Designing an antibody Fv against a hemerythrin domain protein

The target is a hemerythrin HHE cation binding domain-containing protein from Alphaproteobacteria.

Target sequence: MRGGERLQSGSAWEGGSRPDGGISKIGDACRSCLEQAIRKFETNHGRILTACEELEGLADGLPALPTNGSHLRLARRMGALLRDVHAEEEREILPVFASALGEEAVRDSVATLTEEHRTDEAFADEVCEVLMEWIAGERHHDAATLGYMLRGLFDNLRRHTARERDQLIGPACRRLASG

Starting heavy and light chains, each numbered sequentially: VH: QVQLQQSGAELVKPGASVKLSCKASGYDFTHYFMYWVKQRPGQGLEWIGEIYTKNGKTNFNEKFKSKATLTVDKSSSTAYMQLSSLTSEDSAVYYCTRMDAFDYWGQGTLVTVSA VL: DIQMTQSPASLSVSVGETVTITCRASENIDNDLAWYQQKQGKSPQLLVYAASNLADGVPSRFSGSGSGTQYSLKINSLQSEDFGSYYCQHEDDYILTFGGGTKLEIK

The two are predicted to dock like this:
């Protein structure tokens, strides 16, 4: 965890299961569940966006590597960060939003966002493998190529978090305000 | 519901070997480092080593390089630590842990080395 | 390798008191430091990461601070459930290091 942050443990025992499938009746226990889900979502976005700032700094400094070790932490932990965040979203956060906003209304958004989770995880693995080779001195790619890959990754992650905010957090906040 | 479930307590003789297991569930096992930590009775935490579950690559605390062997079985989502040439100094609780976005620890396995 | 020196080794305190535990690194670790709590007979649990960020669910009476080579964990208004052992931890390249621990006991 050199120069970086160890990511939090957060075993969320609160599931997003509302099996009745009804539109949330905001103003009871369901309001509390949605507010908690929004906070978890925003916390996870903060973690991802911080990593994006570190990826951008790394790309900007190539071929030099950071003196604080952030490049090593990114290479070792970025894939795990994404998988932990995405798993919590899929298991505990997205179901709460689907219950609150209506399953049919968010079905396509949830499906698209979940597919993007897999794509971003796979791309992160690829980028991190090249970065590990670079760190080890096995520089089969030039700095421009690695920089392009790093920028592709943080651009995708920023776009993804913005889409989650626009398609889920925003509507949920408006639902809480009206309801 | 990420869980790390460790094997049961071991009572072993000096000079023997023991193989401890750590079964992971609730996540995709192959994308994470697994760490092993030793704690002797009434004493602190000591890092033993790590294994990257995707490719089996390991790094060790120098103190444990000749003592511990780390492996994984991807098909059963299980990490293993073998301790060799056991002495009374190896009597301890051993933890597996995953330290990423969220911090998960196994419940610990007590190893007692007794003549 | 980086060495982590933790003090005090043990501390007897009463419920309601404020305690501070310190951790010194042998070189600058740039806030890459975590604090763990271990209650008797239980696995360690993360309290603080990146020197000052509380893990999810950790009460606000806990706080971490420090920079460079000097770090502290502070517990305001100690509660009965806070007794146990505390460890600082740093990871640098392929090396993970724990402090020696601080045992916090009821006076």
């Amino acid at each position: 965890m050199r120069g970086g942050e160890r990511l939090q443990s957060g075993s969320a025992w609160e599931g997003g299961s509302r099996p009745d499938g009804g539109i949330s009746k905001i103003g009871d226990a369901c309001r509390s569940c949605l507010e908690q889900a929004i906070r978890k979502f925003e916390t996870n976005h903060g973690r991802i966006l911080t990593a994006c700032e570190e990826l951008e700094g790394l790309a900007d400094g190539l071929p030099a590597l950071p003196t604080n070790g952030s490049h090593l932490r990114l290479a070792r932990r970025m894939g795990a960060l994404l998988r932990d965040v995405h798993a919590e979203e899929e298991r505990e956060i997205l179901p709460v939003f689907a219950s609150a906003l209506g399953e049919e209304a968010v079905r396509d958004s949830v499906a698209t966002l979940t597919e993007e989770h897999r794509t971003d995880e796979a791309f992160a693995d690829e980028v991190c493998e090249v970065l590990m080779e670079w760190i080890a001195g096995e520089r089969h790619h030039d700095a421009a190529t690695l920089g392009y890959m790093l920028r592709g990754l943080f651009d995708n992650l920023r776009r993804h978090t913005a889409r989650e905010r626009d398609q889920l957090i925003g509507p949920a906040c408006r639902r809480l305000a009206s309801g | 519901q990420v869980q790390l479930q460790q094997s049961g307590a071991e009572l072993v003789k000096p000079g023997a070997s023991v193989k401890l297991s750590c079964k992971a569930s609730g996540y995709d096992f192959t994308h994470y480092f697994m760490y092993w930590v030793k704690q002797r009775p009434g004493q602190g935490l000591e890092w033993i080593g790590e294994i990257y579950t995707k490719n089996g690559k390991t790094n060790f605390n120098e103190k444990f390089k000749s003592k511990a062997t780390l492996t994984v079985d991807k098909s059963s989502s299980t990490a293993y630590m073998q301790l060799s040439s056991l002495t009374s100094e190896d009597s301890a609780v051993y933890y597996c842990t995953r330290m990423d976005a969220f911090d998960y620890w196994g419940q610990g396995t007590l190893v007692t080395v007794s003549a | 390798d980086i060495q982590m020196t933790q003090s005090p080794a043990s501390l007897s305190v009463s419920v309601g008191e404020t305690v501070t535990i310190t951790c010194r690194a042998s070189e600058n670790i740039d806030n890459d430091l975590a604090w763990y709590q271990q209650k008797q007979g239980k696995s360690p649990q993360l309290l603080v990461y990146a020197a000052s960020n509380l893990a999810d669910g950790v009460p606000s009476r806990f706080s971490g601070s420090g920079s460079g080579t000097q770090y502290s964990l502070k517990i305001n208004s100690l509660q009965s459930e806070d007794f146990g052992s505390y460890y600082c931890q740093h990871e640098d390249d392929y090396i993970l290091t724990f402090g020696g621990g601080t045992k916090l006991e009821i006076k």

Every structure and binding outcome here comes from computation, not experiment.

The first candidate carries heavy H31L in CDR-H1, which is predicted to destabilize the complex greatly. The histidine rests against target R83 and hydrogen bonds to it. With leucine, the model cannot place the antibody reliably, so no new contacts can be read. The starting design remains the current lead.

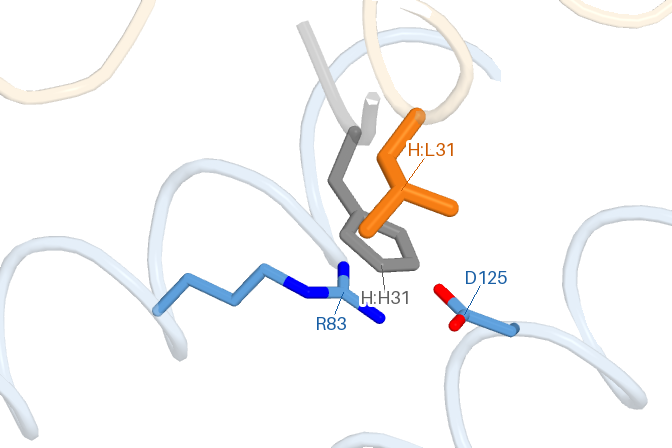
Heavy H31L near target R83 and D125, with the old side chain in gray, the new one in orange and target residues in blue. These views use one predicted model apiece and draw its polar contacts as dashes; the text counts only contacts that most of the models share.

Pairing heavy R98T in CDR-H3 with light L33F in CDR-L1 gives a candidate far inferior by the score. Heavy R98 forms a salt bridge with target D84, which threonine cannot reproduce, while light L33 has no persistent target contact. No reliable binding mode emerges. Losing the charge pair is a plausible cause, but the bulkier phenylalanine could also disturb its loop.

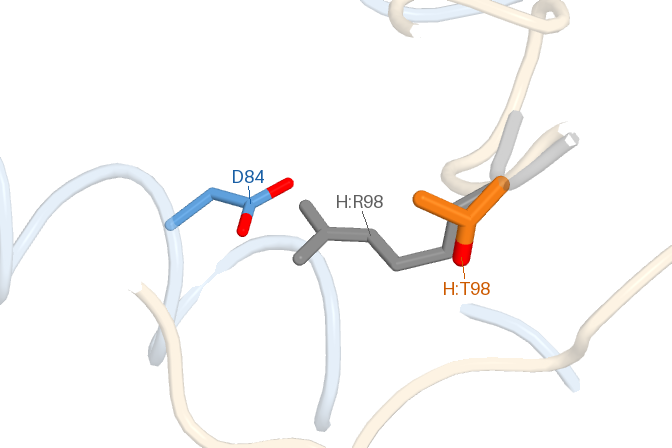
Heavy R98T near target D84, with the variant superimposed on the earlier design's pose.

Light A50T, in CDR-L2, leaves predicted binding essentially unchanged. Neither alanine nor threonine engages the target consistently. Light D30 picks up a hydrogen bond and packing with target N68, to no evident benefit, and the substitution is not kept.

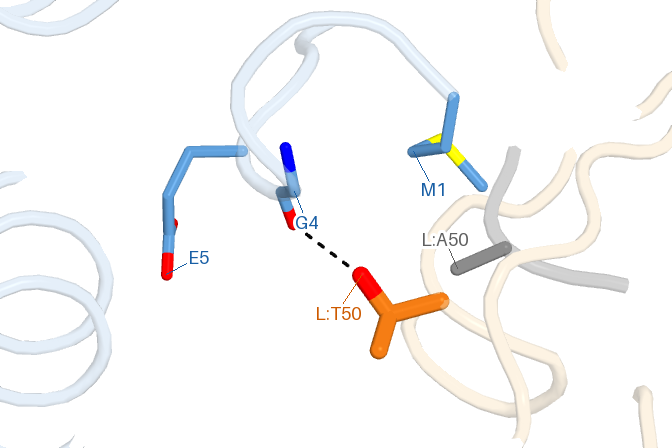
Light A50T with target M1, G4 and E5.

Heavy F33Y, in CDR-H1, is predicted to strengthen binding. Phenylalanine lies against target R76, and tyrosine preserves that contact while adding a hydrogen bond. This chemistry suits arginine, whose side chain offers both a flat surface and hydrogen bond donors. The pose also shifts, bringing heavy A101 against target R47 with a backbone hydrogen bond, so the gain may not be entirely local. This candidate becomes the current lead.

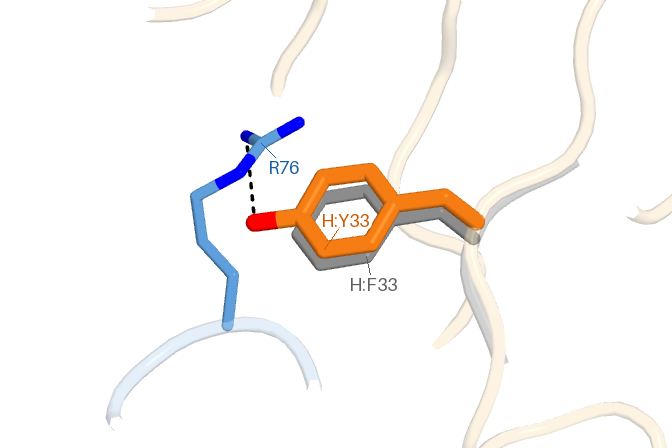
Heavy F33Y beside target R76.

The next candidate introduces light D93W in CDR-L3 and is superior by the score. Aspartate only grazes target L72, whereas tryptophan spreads across target G69, H71 and L72. Its broad ring probably covers this uncharged patch better than a small carboxylate can. Light E91 also gains packing and a backbone hydrogen bond with target R73, although heavy A101 leaves target R47. The current lead now carries heavy F33Y and light D93W.

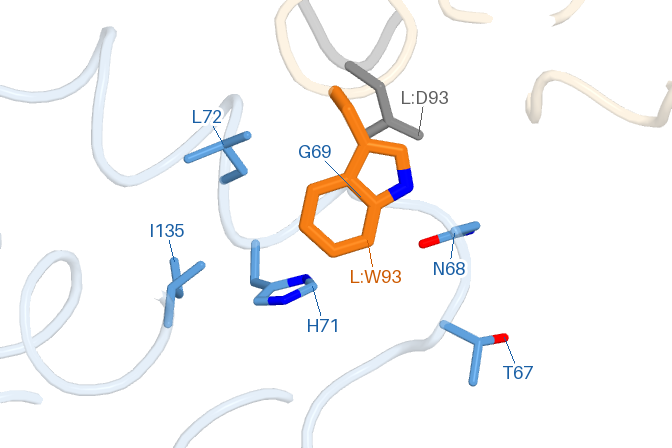
Light D93W among target T67, N68, G69, H71, L72 and I135.

Together, light D32E in CDR-L1 and light H90L in CDR-L3 are predicted to weaken binding sharply. Light D32 packs against target R73 and forms a salt bridge with it. The longer glutamate keeps the bridge, but loses the packing and approaches the like charge of target E54. Leucine gives up the histidine's faint contact with R73. As the pose shifts, light D92 gains a salt bridge to target R77, but light E91 loses R73 and heavy F102 loses its backbone hydrogen bond to target D84. The fit around R73 appears sensitive, though either substitution could be responsible.

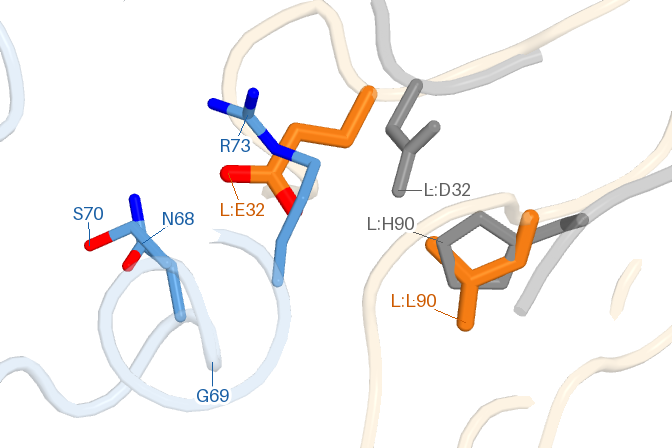
Light D32E and light H90L near target N68, G69, S70 and R73.

Combining heavy Y32H in CDR-H1 with light Y49R in the framework scores about level with the current lead. Histidine retains the tyrosine's packing on target A80 but not its hydrogen bond to D84. Light Y49 packs and hydrogen bonds with target R47, whereas arginine sets one positive charge near another. Elsewhere, heavy D28 and D100 gain salt bridges to target R83 and R77, respectively, while light D32 and E91 lose interactions with target R73. Gains and losses may cancel, and neither substitution is retained.

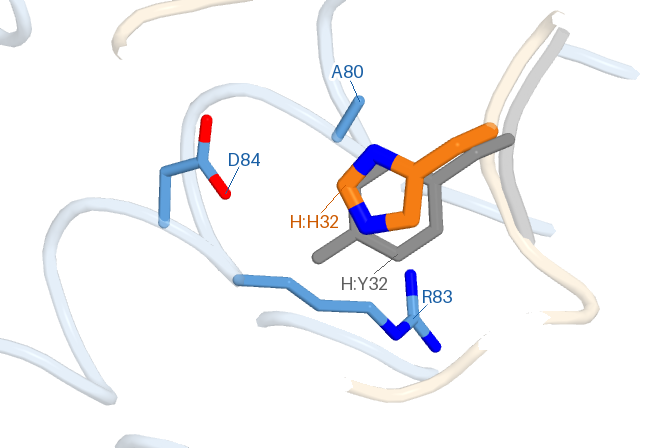
Heavy Y32H near target A80, R83 and D84.

Heavy F102R in CDR-H3, with light D56H in CDR-L2, is predicted to destabilize the complex severely. Phenylalanine packs against target D84 and E88 and makes a backbone hydrogen bond to D84. Arginine forms a salt bridge with E88, but loses that hydrogen bond and sits near the positive target R47. Histidine removes the light chain aspartate's likely repulsion with E88 and makes no lasting contact. The pose moves, breaking hydrogen bonds from heavy Y35 to target R77 and from heavy A101 to D84. A site with mixed charges may suit a neutral ring better, although the paired substitutions leave the cause uncertain.

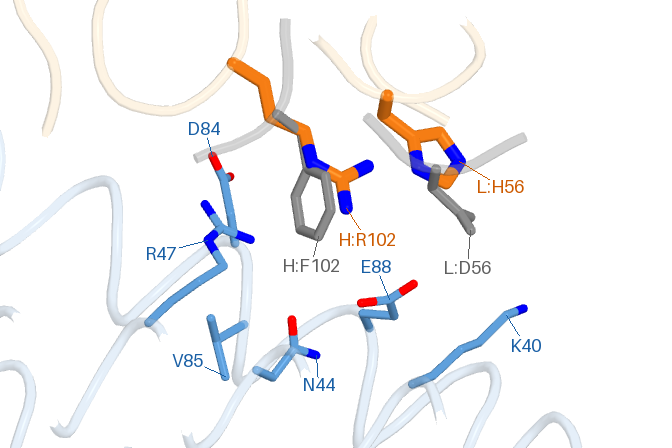
Heavy F102R and light D56H with target K40, N44, R47, D84, V85 and E88.

Heavy H31L, now made on the current lead, is inferior by the score. Leucine still packs against target R83, but the histidine's hydrogen bond gives way to one from the backbone. Heavy F102 loses its backbone hydrogen bond to target D84, while heavy A101 gains one to target R47 and light D56 meets target K40. A branched aliphatic group may be a poorer partner for R83 than a flat ring.

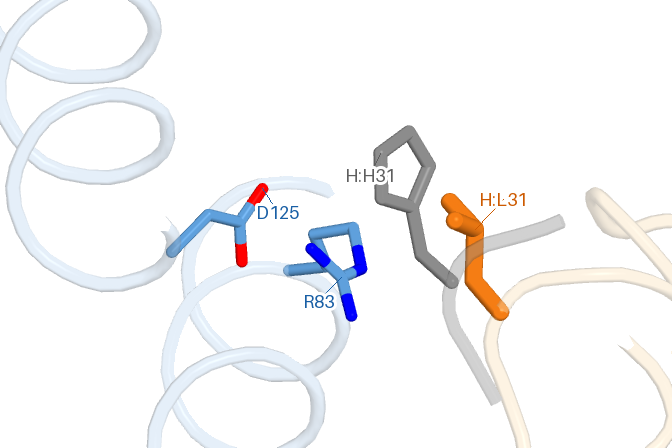
Heavy H31L beside target R83 and D125.

With heavy H31Y instead, predicted binding holds steady. Tyrosine packs against target R83 without hydrogen bonding to it, and light E91 loses its backbone hydrogen bond to target R73. The histidine's hydrogen bond therefore seems dispensable when another ring takes its place. The current lead is unchanged.

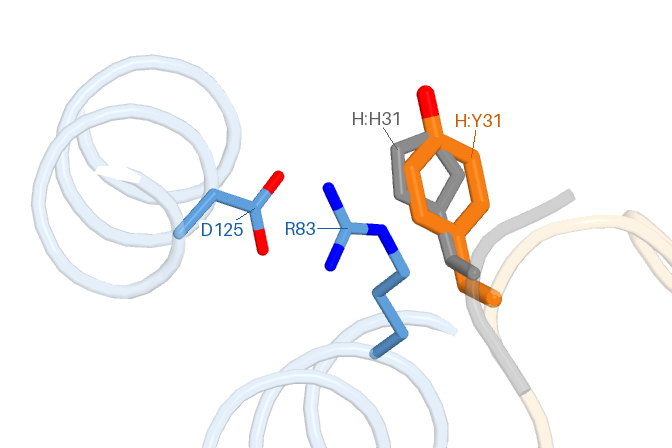
Heavy H31Y beside target R83 and D125.

Light E91T and light Y94L, both in CDR-L3, are together predicted to weaken binding. Glutamate forms salt bridges with target R76 and R77 and also engages R73, whereas the short, neutral threonine has no stable contact. Tyrosine lies against target L72 and R76, but leucine only brushes R76. The pose shifts, and light W93 slips off target G69 and H71. Both charge pairing and aromatic coverage diminish, so their contributions cannot be separated.

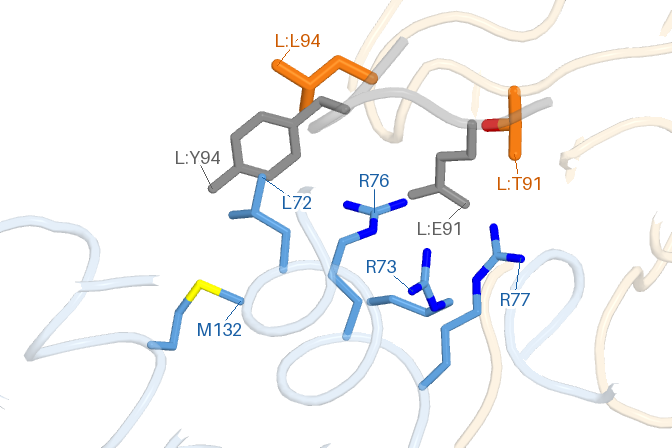
Light E91T and light Y94L near target L72, R73, R76, R77 and M132.

A candidate with heavy F102S and light E91D is markedly inferior by the score. Serine hydrogen bonds to target D84 but lacks the phenylalanine's packing on D84 and E88. Aspartate keeps the R77 salt bridge and R73 packing, yet loses the R76 bridge and the backbone hydrogen bond to R73. Heavy A101 trades its backbone hydrogen bond to D84 for one to target R47, and heavy H31 loses its hydrogen bond to target R83. Reduced bulk, reduced reach or both may account for the result.

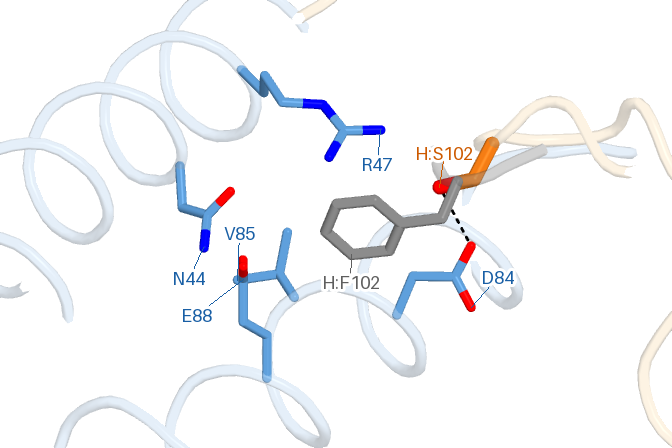
Heavy F102S with target N44, R47, D84, V85 and E88.

Heavy Y32V, in CDR-H1, is predicted to weaken binding greatly. Valine scarcely reaches target A80 and cannot make the tyrosine's hydrogen bond to D84. Heavy A101 also loses D84 and heavy Y35 loses its hydrogen bond to target R77, while heavy D28 and H31 find target R83 and D125, respectively. The earlier histidine also lacked the D84 bond but was tolerated in its paired candidate, suggesting that a ring filling the space against A80 matters more.

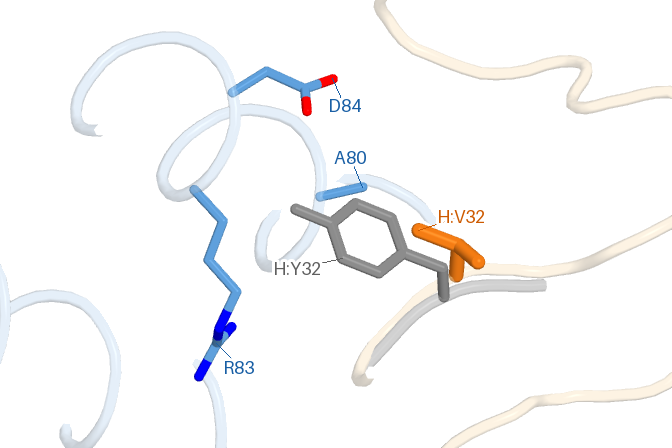
Heavy Y32V near target A80, R83 and D84.

Heavy H31L combined with light A55E in CDR-L2 is predicted to stabilize the complex. Leucine again packs against target R83 and makes a backbone hydrogen bond. Light A55 has no regular target contact, but glutamate forms a salt bridge with target R47. Heavy A101 and F102 gain packing on target A80 and V85, respectively. Heavy D100 no longer crowds the like charge of target D84, although heavy Y35 and M99 lose hydrogen bonds to target R77. Because H31L alone is inferior on the same lead, the improvement points to A55E, probably through its new charge pair. Both substitutions are carried forward.

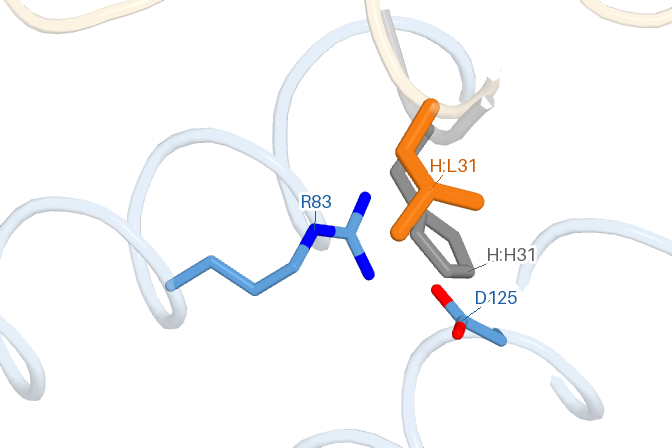
Heavy H31L, from the candidate that also carries light A55E, near target R83 and D125.

This candidate is the best overall, with heavy H31L and F33Y and light A55E and D93W. It is far superior to the starting design by the score, and its interface is predicted with confidence.

Final sequences: VH: QVQLQQSGAELVKPGASVKLSCKASGYDFTLYYMYWVKQRPGQGLEWIGEIYTKNGKTNFNEKFKSKATLTVDKSSSTAYMQLSSLTSEDSAVYYCTRMDAFDYWGQGTLVTVSA VL: DIQMTQSPASLSVSVGETVTITCRASENIDNDLAWYQQKQGKSPQLLVYAASNLEDGVPSRFSGSGSGTQYSLKINSLQSEDFGSYYCQHEDWYILTFGGGTKLEIK

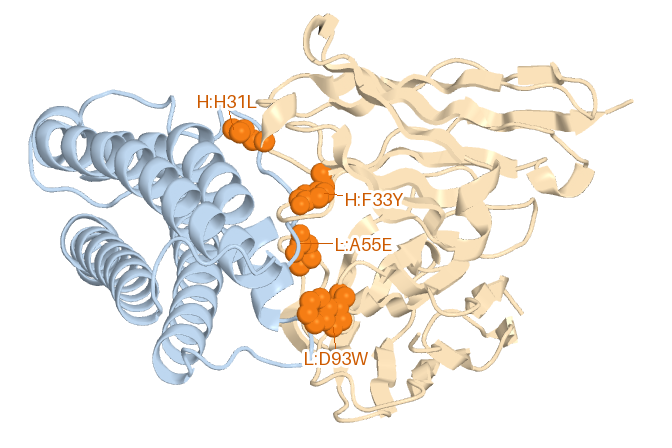
The whole final complex, with the target in pale blue, the binder in pale orange and side chains that differ from the start as orange spheres.

For this largely helical, arginine-rich site, the predictions favor acidic side chains that meet the target's positive charges: light E55 at R47, light D32 at R73, light E91 at R77, light D56 at K40 and heavy E50 at R76. Target D84 takes the opposite charge from heavy R98, along with hydrogen bonds from heavy Y32 and the heavy F102 backbone.

They also favor aromatic coverage: heavy Y33 on target R76, heavy Y32 on A80, heavy F102 across R47, D84, V85 and E88, light W93 over N68, G69, H71 and L72, and light Y94 on L72 and R76. Heavy position 31 appears to prefer a ring, even though the best design carries leucine.

The predictions argue against shrinking heavy Y32 to valine. Less certainly, since the evidence comes from paired substitutions, they discourage replacing heavy R98 or F102, shortening light E91 or Y94, and altering light D32 and H90 beside target R73.